The site on region 4 of actinomycete sigma-70 posed a problem of mixed charge. Its helices presented several arginines and a lysine, all long, flexible and costly to strip of water, while a short polar loop and the start of the next helix placed acidic groups close by. There was little hydrophobic surface for a binder, here an antibody Fv, to bury.

Target sequence: MLSGMTALEDLQKLAERVREASQALETLRQQRDALIRDVRRSTDHTVPEIAEAAGVSQATVKTVVRGVR

Starting Fv: VH: QITLKESGPTLVKPTQTLTLTCTFSGFSLGAGEPPISWIRQPPGKALEWLASITGADDKRYNPSLKSRLTVTKDTSKNQVVLTMTNMDPVDTATYYCARVVNGSLDYWGQGTLVTVSS VL: DIQMTQSPSSLSTSVGDRVTITCRASQDISDDLAWYQQKPGKAPKLLIYDATSLQSGVASRFSGSGSGTDFTFTISSLQPEDVATYFCQQIYSSNPTFGQGTKLEIK

In silico complex, binder last:
Amino acid sequence: MLSGMTALEDLQKLAERVREASQALETLRQQRDALIRDVRRSTDHTVPEIAEAAGVSQATVKTVVRGVR
Amino acid sequence: QITLKESGPTLVKPTQTLTLTCTFSGFSLGAGEPPISWIRQPPGKALEWLASITGADDKRYNPSLKSRLTVTKDTSKNQVVLTMTNMDPVDTATYYCARVVNGSLDYWGQGTLVTVSS
Amino acid sequence: DIQMTQSPSSLSTSVGDRVTITCRASQDISDDLAWYQQKPGKAPKLLIYDATSLQSGVASRFSGSGSGTDFTFTISSLQPEDVATYFCQQIYSSNPTFGQGTKLEIK
Repeated sequence: MLSGMTALEDLQKLAERVREASQALETLRQQRDALIRDVRRSTDHTVPEIAEAAGVSQATVKTVVRGVR
Repeated sequence: QITLKESGPTLVKPTQTLTLTCTFSGFSLGAGEPPISWIRQPPGKALEWLASITGADDKRYNPSLKSRLTVTKDTSKNQVVLTMTNMDPVDTATYYCARVVNGSLDYWGQGTLVTVSS
Repeated sequence: DIQMTQSPSSLSTSVGDRVTITCRASQDISDDLAWYQQKPGKAPKLLIYDATSLQSGVASRFSGSGSGTDFTFTISSLQPEDVATYFCQQIYSSNPTFGQGTKLEIK
């Protein structure tokens, strides 16, 4: 009885950690994308330079600057 | 309404230093605002990019002309200044300033013709 | 430096005709290309950015296509006010170079 309940509690704790990590990752992605837009707007850095610095493809930079993902 | 206008001398002698001012309105050159670029066009020839400056005071120069070019700004006056040393007759051109948005030049000044002649 | 080669260097055609101008880059520039119109005695005007995207306020008869090294600018039906020189520009590198221009005239 308690071992089955403990296993479900362990699973629930791990699932909560996965959800929290996923949200943290999405927050960082949004921050990265906002910074890509700021750099493209306010500097003379090229799409290749921004892609290299951000660790994303040039296509991703162009999608982010246009506001489409 | 976004506008830019170039001002400065129209005649310069060889070896002299050219100083041009870009005065703009309808936007500012602060942090987060688009950069300003300088471009020139010799009569009947291709456009040539010279320099750019950002509100954060980052500057870029055409590598073939870098030793002769300086770009500065006065954000309180909405002005950008280009200085080009050791002028030569081959530098005769119309000089433009323009706003840079995502790498493209979306608004241009009317241009000023600078003639370099002895 | 990335060299941009336009063709033809000049073109004379009739009102209502389709106009095609090409621009070739010396290396792959993705779609980091702009097209400008320069009317006599005036500053250039941005028409097309990112090779294919129409700038706000630009007539729909203007269009751009291509990626990589080969790019095409098209006027679907030439109008009298389209007499100008047209330039491409690559914005892929930190030294954004221009094509030599194509002078468009009406017969």

All structures described here were computer models of the Fv with its target, and the binding outcomes were predicted from them, not measured. Antibody residues carry H: or L: for the heavy or light chain and are numbered sequentially along each chain. Unprefixed residues, such as the histidine H45, belong to the target.

In the starting model, the heavy chain covered the stretch from R40 to H45. CDR-H1 lay along R41, S42 and T43, CDR-H2 met the loop and reached E49, and CDR-H3 rested on R40. On the light chain, L:D31, L:D32 and L:D50 faced the basic pair K62 and R66, and L:Y92 lay against P48. This design was the first incumbent, the running best on which each candidate was built and against which it was judged.

## Candidate 1: H:P34H, H:S52F and L:D50E

The combination of H:P34H, H:S52F and L:D50E scored far below the incumbent. Originally, H:P34 had packed against R41, H:S52 had hydrogen-bonded to D44, and L:D50 had formed salt bridges with K62 and R66. The variant could not be placed reliably on the target, so its contacts were unknown. Phenylalanine has no hydroxyl to offer D44, and histidine lacks proline's rigidity, but no one substitution could be blamed.

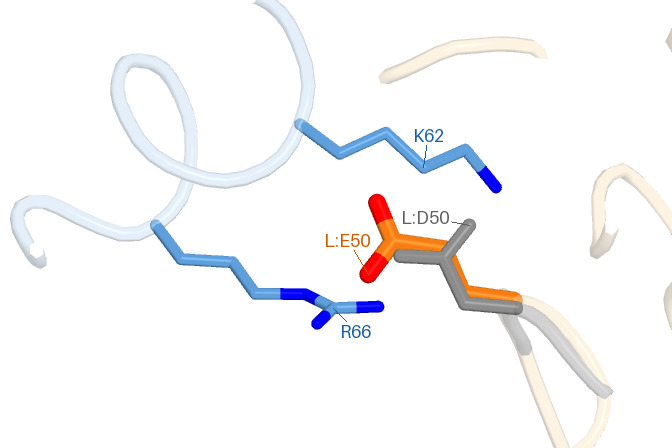
L:D50E near target K62 and R66, with the variant laid onto the incumbent's pose, the old side chain in gray, the new one in orange and target residues in blue. The close-ups each come from a single predicted structure, whose polar contacts are dashed; only those that persist from model to model count as bonds in the text.

## Candidate 2: H:P34L, L:D31N and L:D32G

Together, H:P34L, L:D31N and L:D32G were expected to hurt binding severely. They removed the proline beside R41 and two CDR-L1 carboxylates, of which L:D31 had paired with K62 and R66, and L:D32 with K62. No dependable binding mode emerged. Losing negative charge opposite a basic helix was a plausible cause, though it could not be separated from losing the proline.

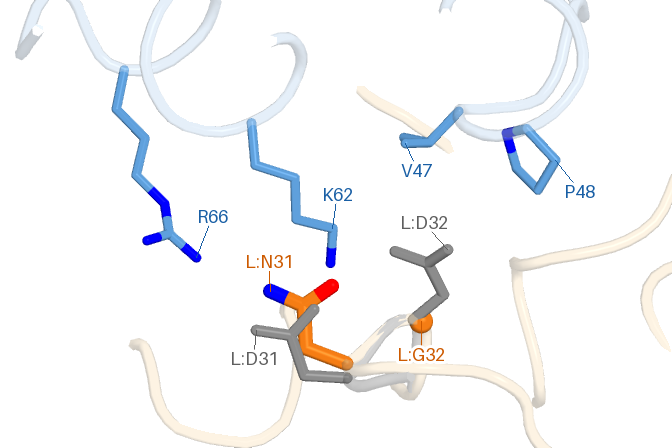
L:D31N and L:D32G superimposed on the incumbent's pose, with target V47, P48, K62 and R66.

## Candidate 3: H:G103E

A single substitution in CDR-H3, H:G103E, dropped the design far below the incumbent. The glycine had only grazed R40, and with glutamate the model settled on no convincing pose. An acid near an arginine might have looked attractive, but this position probably had no room for it, or needed a backbone conformation that glycine adopts more easily.

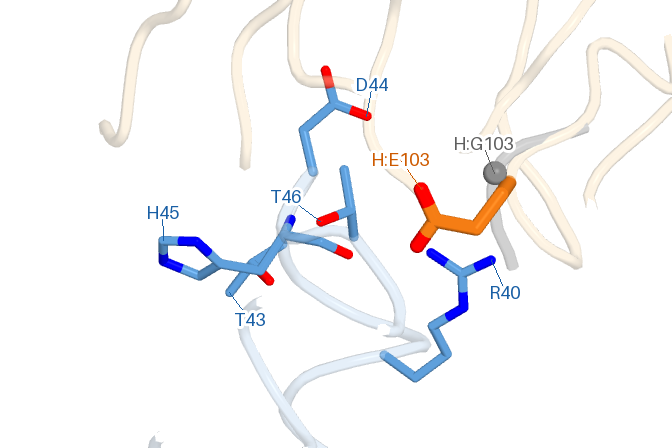
H:G103E laid onto the incumbent's pose, beside target R40 and the loop from T43 to T46.

## Candidate 4: H:N102E

With H:N102E, the design scored about level with the incumbent, which stayed in place. The glutamate kept the asparagine's backbone hydrogen bond and packing with R40, and added packing against V65 and a salt bridge to R69. Meanwhile, L:D50 lost its salt bridge to R66, so the gain and the loss may have cancelled.

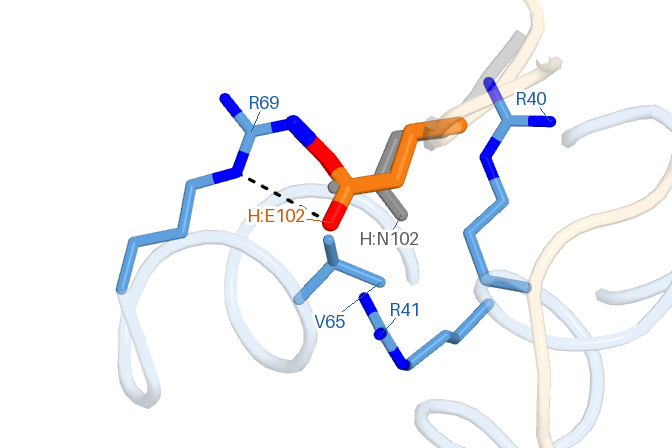
H:N102E among target R40, R41, V65 and R69.

## Candidate 5: H:P35S

H:P35S was expected to hurt, and by a wide margin. This CDR-H1 proline had sat against S42 and T43, where the target's helix ran into the loop, and the serine variant had no well-defined placement. I inferred that the ring supplied a snug nonpolar surface, a restraint on the backbone, or both, which serine could not replace.

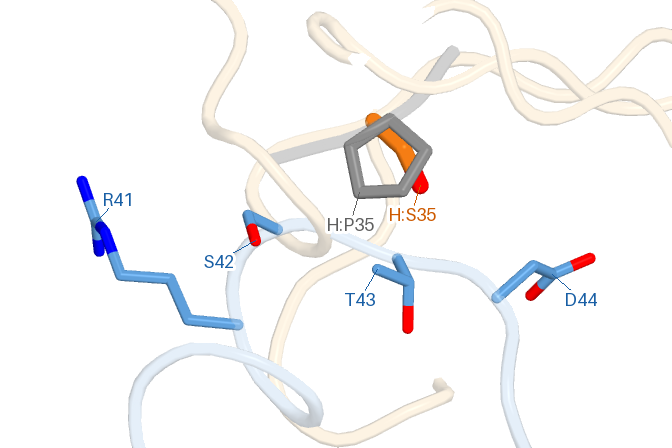
H:P35S overlaid on the incumbent's pose, with target R41, S42, T43 and D44.

## Candidate 6: H:N102S

H:N102S made no appreciable difference to predicted binding and was not kept. Serine preserved both the backbone hydrogen bond and the packing with R40. Elsewhere, H:R60 gained a salt bridge to D44, and R69 picked up a backbone hydrogen bond with H:V101 and packing from L:Y49. Against that, H:P34 came off R41 and L:D50 lost its bridge to R66. Since asparagine, glutamate and serine fared alike, the hold on R40 seemed to depend little on the side chain at H:102.

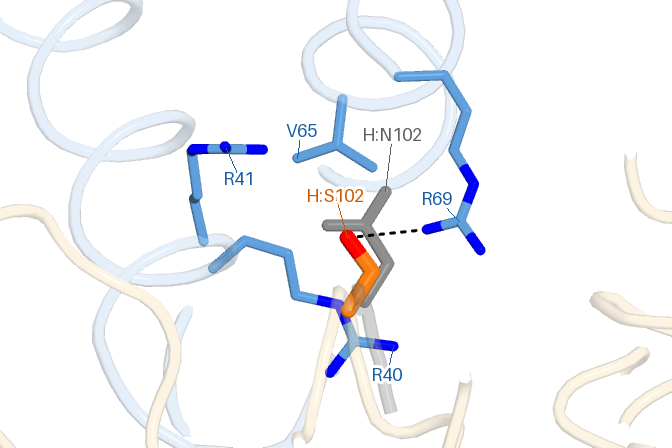
H:N102S with target R40, R41, V65 and R69.

## Candidate 7: H:S52K and L:Y92R

Pairing H:S52K with L:Y92R gave a candidate that scored far below the incumbent. The serine had hydrogen-bonded to D44 and the tyrosine had covered P48, and no trustworthy arrangement was found for their replacements. Lysine could in principle pair with D44, but may have been too long for the space. Arginine gave up an aromatic face well suited to a proline, and both substitutions brought positive charge to an already basic site. Either could have been responsible.

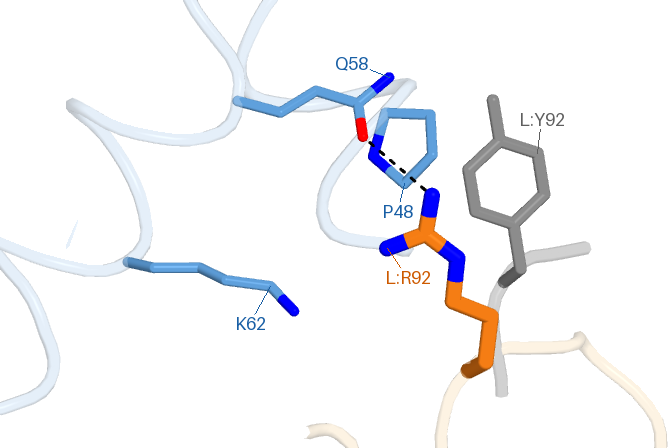
L:Y92R near target P48, Q58 and K62.

## Candidate 8: L:D32F

On its own, L:D32F was expected to hurt greatly. The aspartate had made a salt bridge with K62, whereas the phenylalanine variant could not be docked with confidence. This pointed to L:D32 as a sensitive position, although the cost could have come from the missing charge, the bulk of the ring, or both.

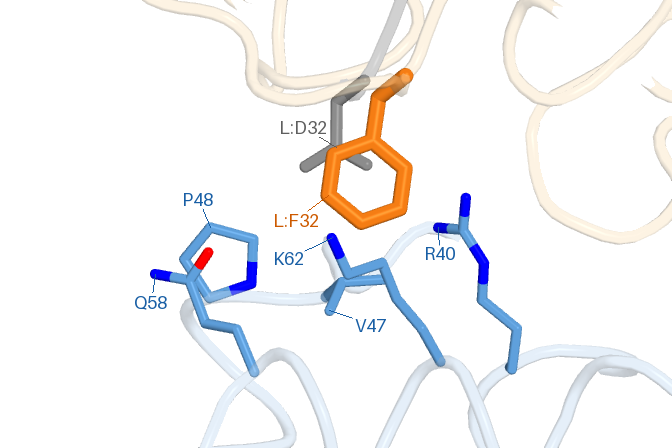
L:D32F with target R40, V47, P48, Q58 and K62.

## Candidate 9: H:P35I, L:S30V and L:S53K

The candidate carrying H:P35I, L:S30V and L:S53K scored far below the incumbent. Of the original residues, H:P35 had packed against S42 and T43, L:S30 had only brushed Q58, and L:S53 had made no persistent contact. The new complex was too uncertain to interpret. Given the result for H:P35S, loss of the proline was the leading suspect, but the light-chain substitutions could not be cleared.

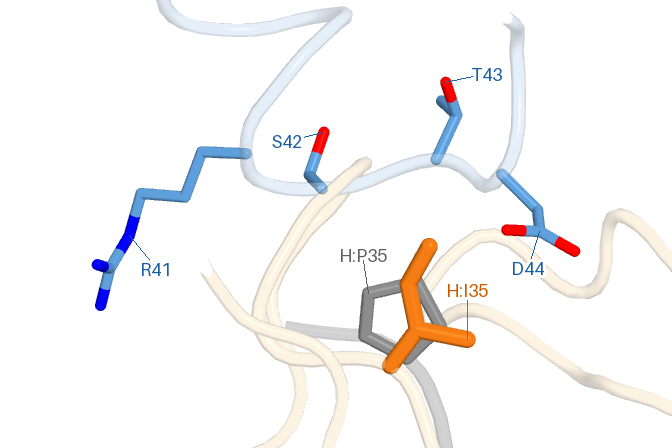
H:P35I placed on the incumbent's pose, against target R41, S42, T43 and D44.

## Candidate 10: L:S93Y

L:S93Y, in CDR-L3, scored above the incumbent and was carried forward. Like the serine, the tyrosine made only glancing contact with T46. The differences lay elsewhere, as the neighboring L:Y92 now packed against Q58 and H:R60 formed a salt bridge with D44. The benefit was thus probably indirect, perhaps through a small shift in the loop or in the seating of the Fv.

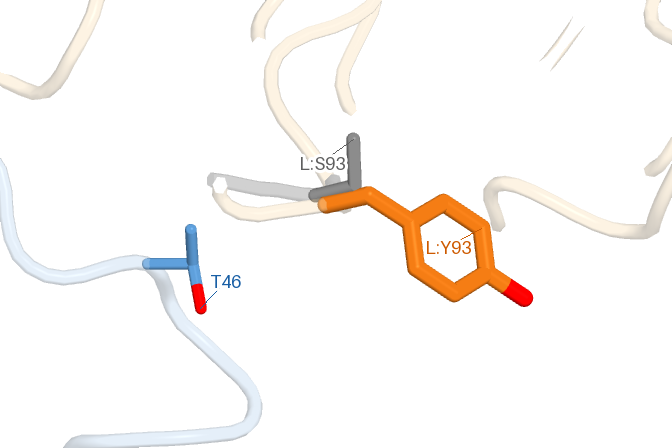
L:S93Y beside target T46.

## Candidate 11: H:D58E

H:D58E was expected to help, and this candidate became the incumbent. The CDR-H2 aspartate had had no stable partner on the target, but glutamate both hydrogen-bonded to H45 and packed against it. With the charge unchanged, the likely explanation was reach, one more methylene bringing the carboxylate to the histidine.

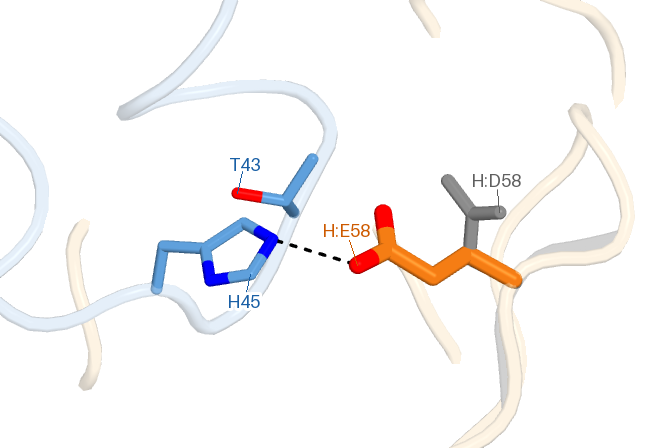
H:D58E with target T43 and H45.

## Candidate 12: H:E33D and H:V101L

Made together, H:E33D and H:V101L lifted the design above the incumbent, and both were retained. Shortening the CDR-H1 acid gave up its salt bridge with R41 and left only marginal contact with R41 and S42. In CDR-H3, the leucine just reached R41, where the valine had made no lasting contact. These contacts did not explain the improvement, and neither substitution was tested alone.

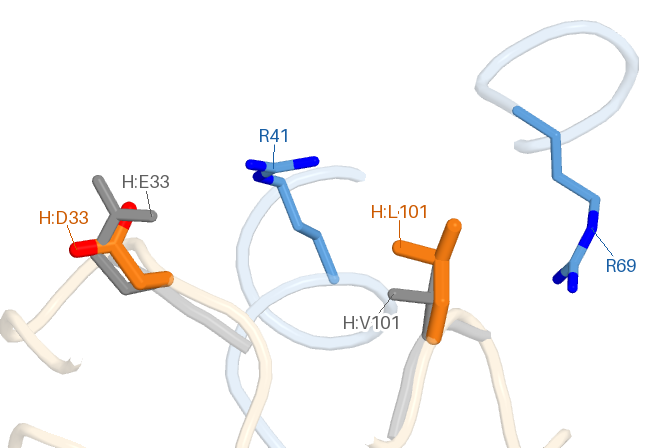
H:E33D and H:V101L near target R41 and R69.

## Candidate 13: H:N102E, H:S104N and L:S94P

The set of H:N102E, H:S104N and L:S94P scored above the incumbent and replaced it. H:E102 kept the backbone hydrogen bond and packing with R40 and again added a salt bridge to R69. H:N104, like the serine before it, had no consistent contact, and L:P94 skimmed T46 and E49 as its predecessor had.

The light chain also rearranged its contacts with the basic helix. L:S30 gained a hydrogen bond to K62, and L:D31 recovered a salt bridge to R66 that had lapsed along the way. L:D50 packed against R66 while losing its bridge to K62. Because H:N102E alone had been neutral in the starting design, the gain may have come from its companions, the changed background or some combination.

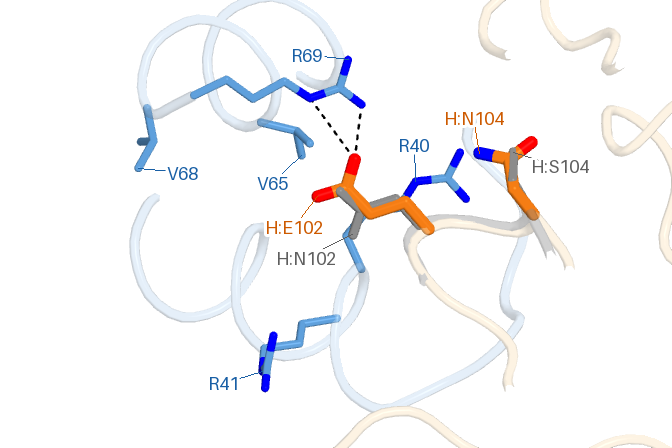
H:N102E and H:S104N with target R40, R41, V65, V68 and R69.

## Candidate 14: L:D50M and L:Y93F

L:D50M with L:Y93F was expected neither to help nor to hurt, and the incumbent stood. L:D50 had packed against R66 and formed salt bridges with R66 and R69, while methionine merely brushed K62 and R66. L:D31 also lost its bridge to R66. Phenylalanine at L:93 touched T46 as lightly as tyrosine had. Those ion pairs may have been worth little after the cost of desolvation, unless the phenylalanine made up for their loss.

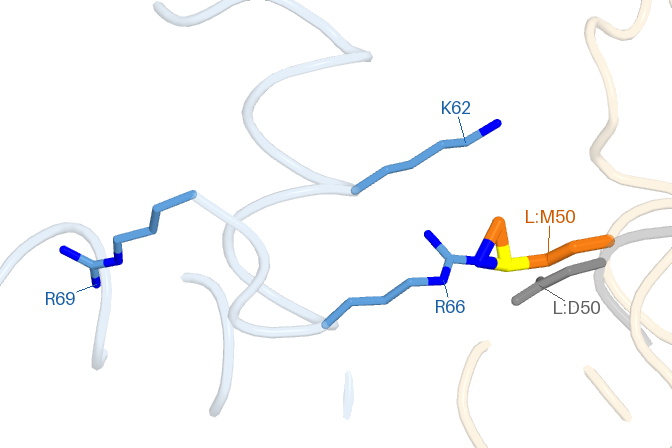
L:D50M facing target K62, R66 and R69.

## Candidate 15: H:T54L

H:T54L scored below the incumbent and was set aside. Leucine still packed against T43, as threonine had, but H:E58 no longer packed against H45. The larger, nonpolar side chain may have nudged CDR-H2 away from its fit to the target's loop.

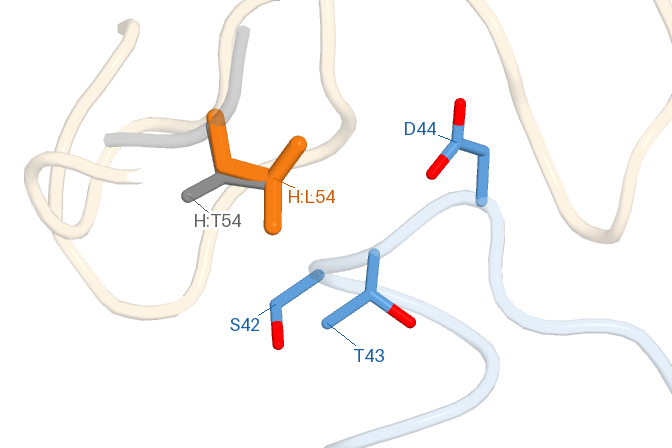
H:T54L beside target S42, T43 and D44.

## The resulting design and the target's preferences

The best design overall was candidate 13, which carried H:E33D, H:D58E, H:V101L, H:N102E, H:S104N, L:S93Y and L:S94P. It scored far above the start, and its interface was modelled with moderate confidence.

Final Fv: VH: QITLKESGPTLVKPTQTLTLTCTFSGFSLGAGDPPISWIRQPPGKALEWLASITGADEKRYNPSLKSRLTVTKDTSKNQVVLTMTNMDPVDTATYYCARVLEGNLDYWGQGTLVTVSS VL: DIQMTQSPSSLSTSVGDRVTITCRASQDISDDLAWYQQKPGKAPKLLIYDATSLQSGVASRFSGSGSGTDFTFTISSLQPEDVATYFCQQIYYPNPTFGQGTKLEIK

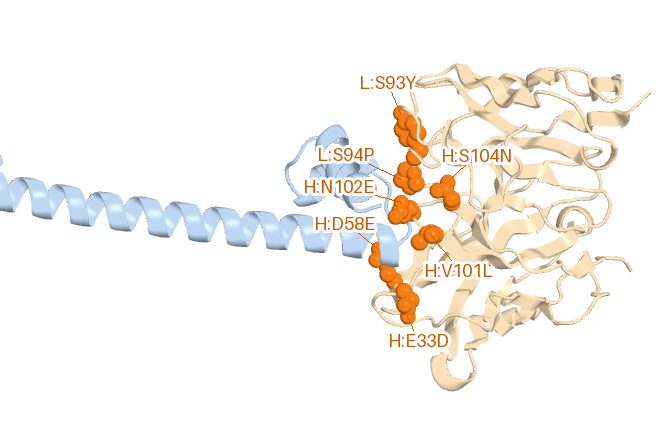
The whole final complex, with the target in pale blue, the Fv in pale orange and the side chains that differ from the start as orange spheres.

Along the target's R40 to H45 stretch, the predictions favored compact, closely fitting heavy-chain residues. The clearest cases were proline at H:35 against S42 and T43, glycine at H:103 near R40, and threonine over leucine at H:54. H:G32 and H:P34 at R41, and H:S52 at D44, completed this surface, though none was tested alone. Longer charged side chains suited the far end of the loop, where glutamate at H:58 reached H45 and H:R60 paired with D44 and E49. H:102 held R40 with any of the three polar residues tried, and glutamate also reached R69.

On the light chain, the favored designs kept aspartate at L:32 opposite K62, supported by L:D31, and had aromatic residues at L:92, over P48 and Q58, and at L:93. The acid at L:50 appeared more negotiable, as did the salt bridge from H:33 to R41. The predictions argued against replacing the CDR-H1 prolines, putting bulk at H:103, H:54 or L:32, and, on evidence from combined substitutions only, stripping the CDR-L1 acids or placing long cations at H:52 and L:92.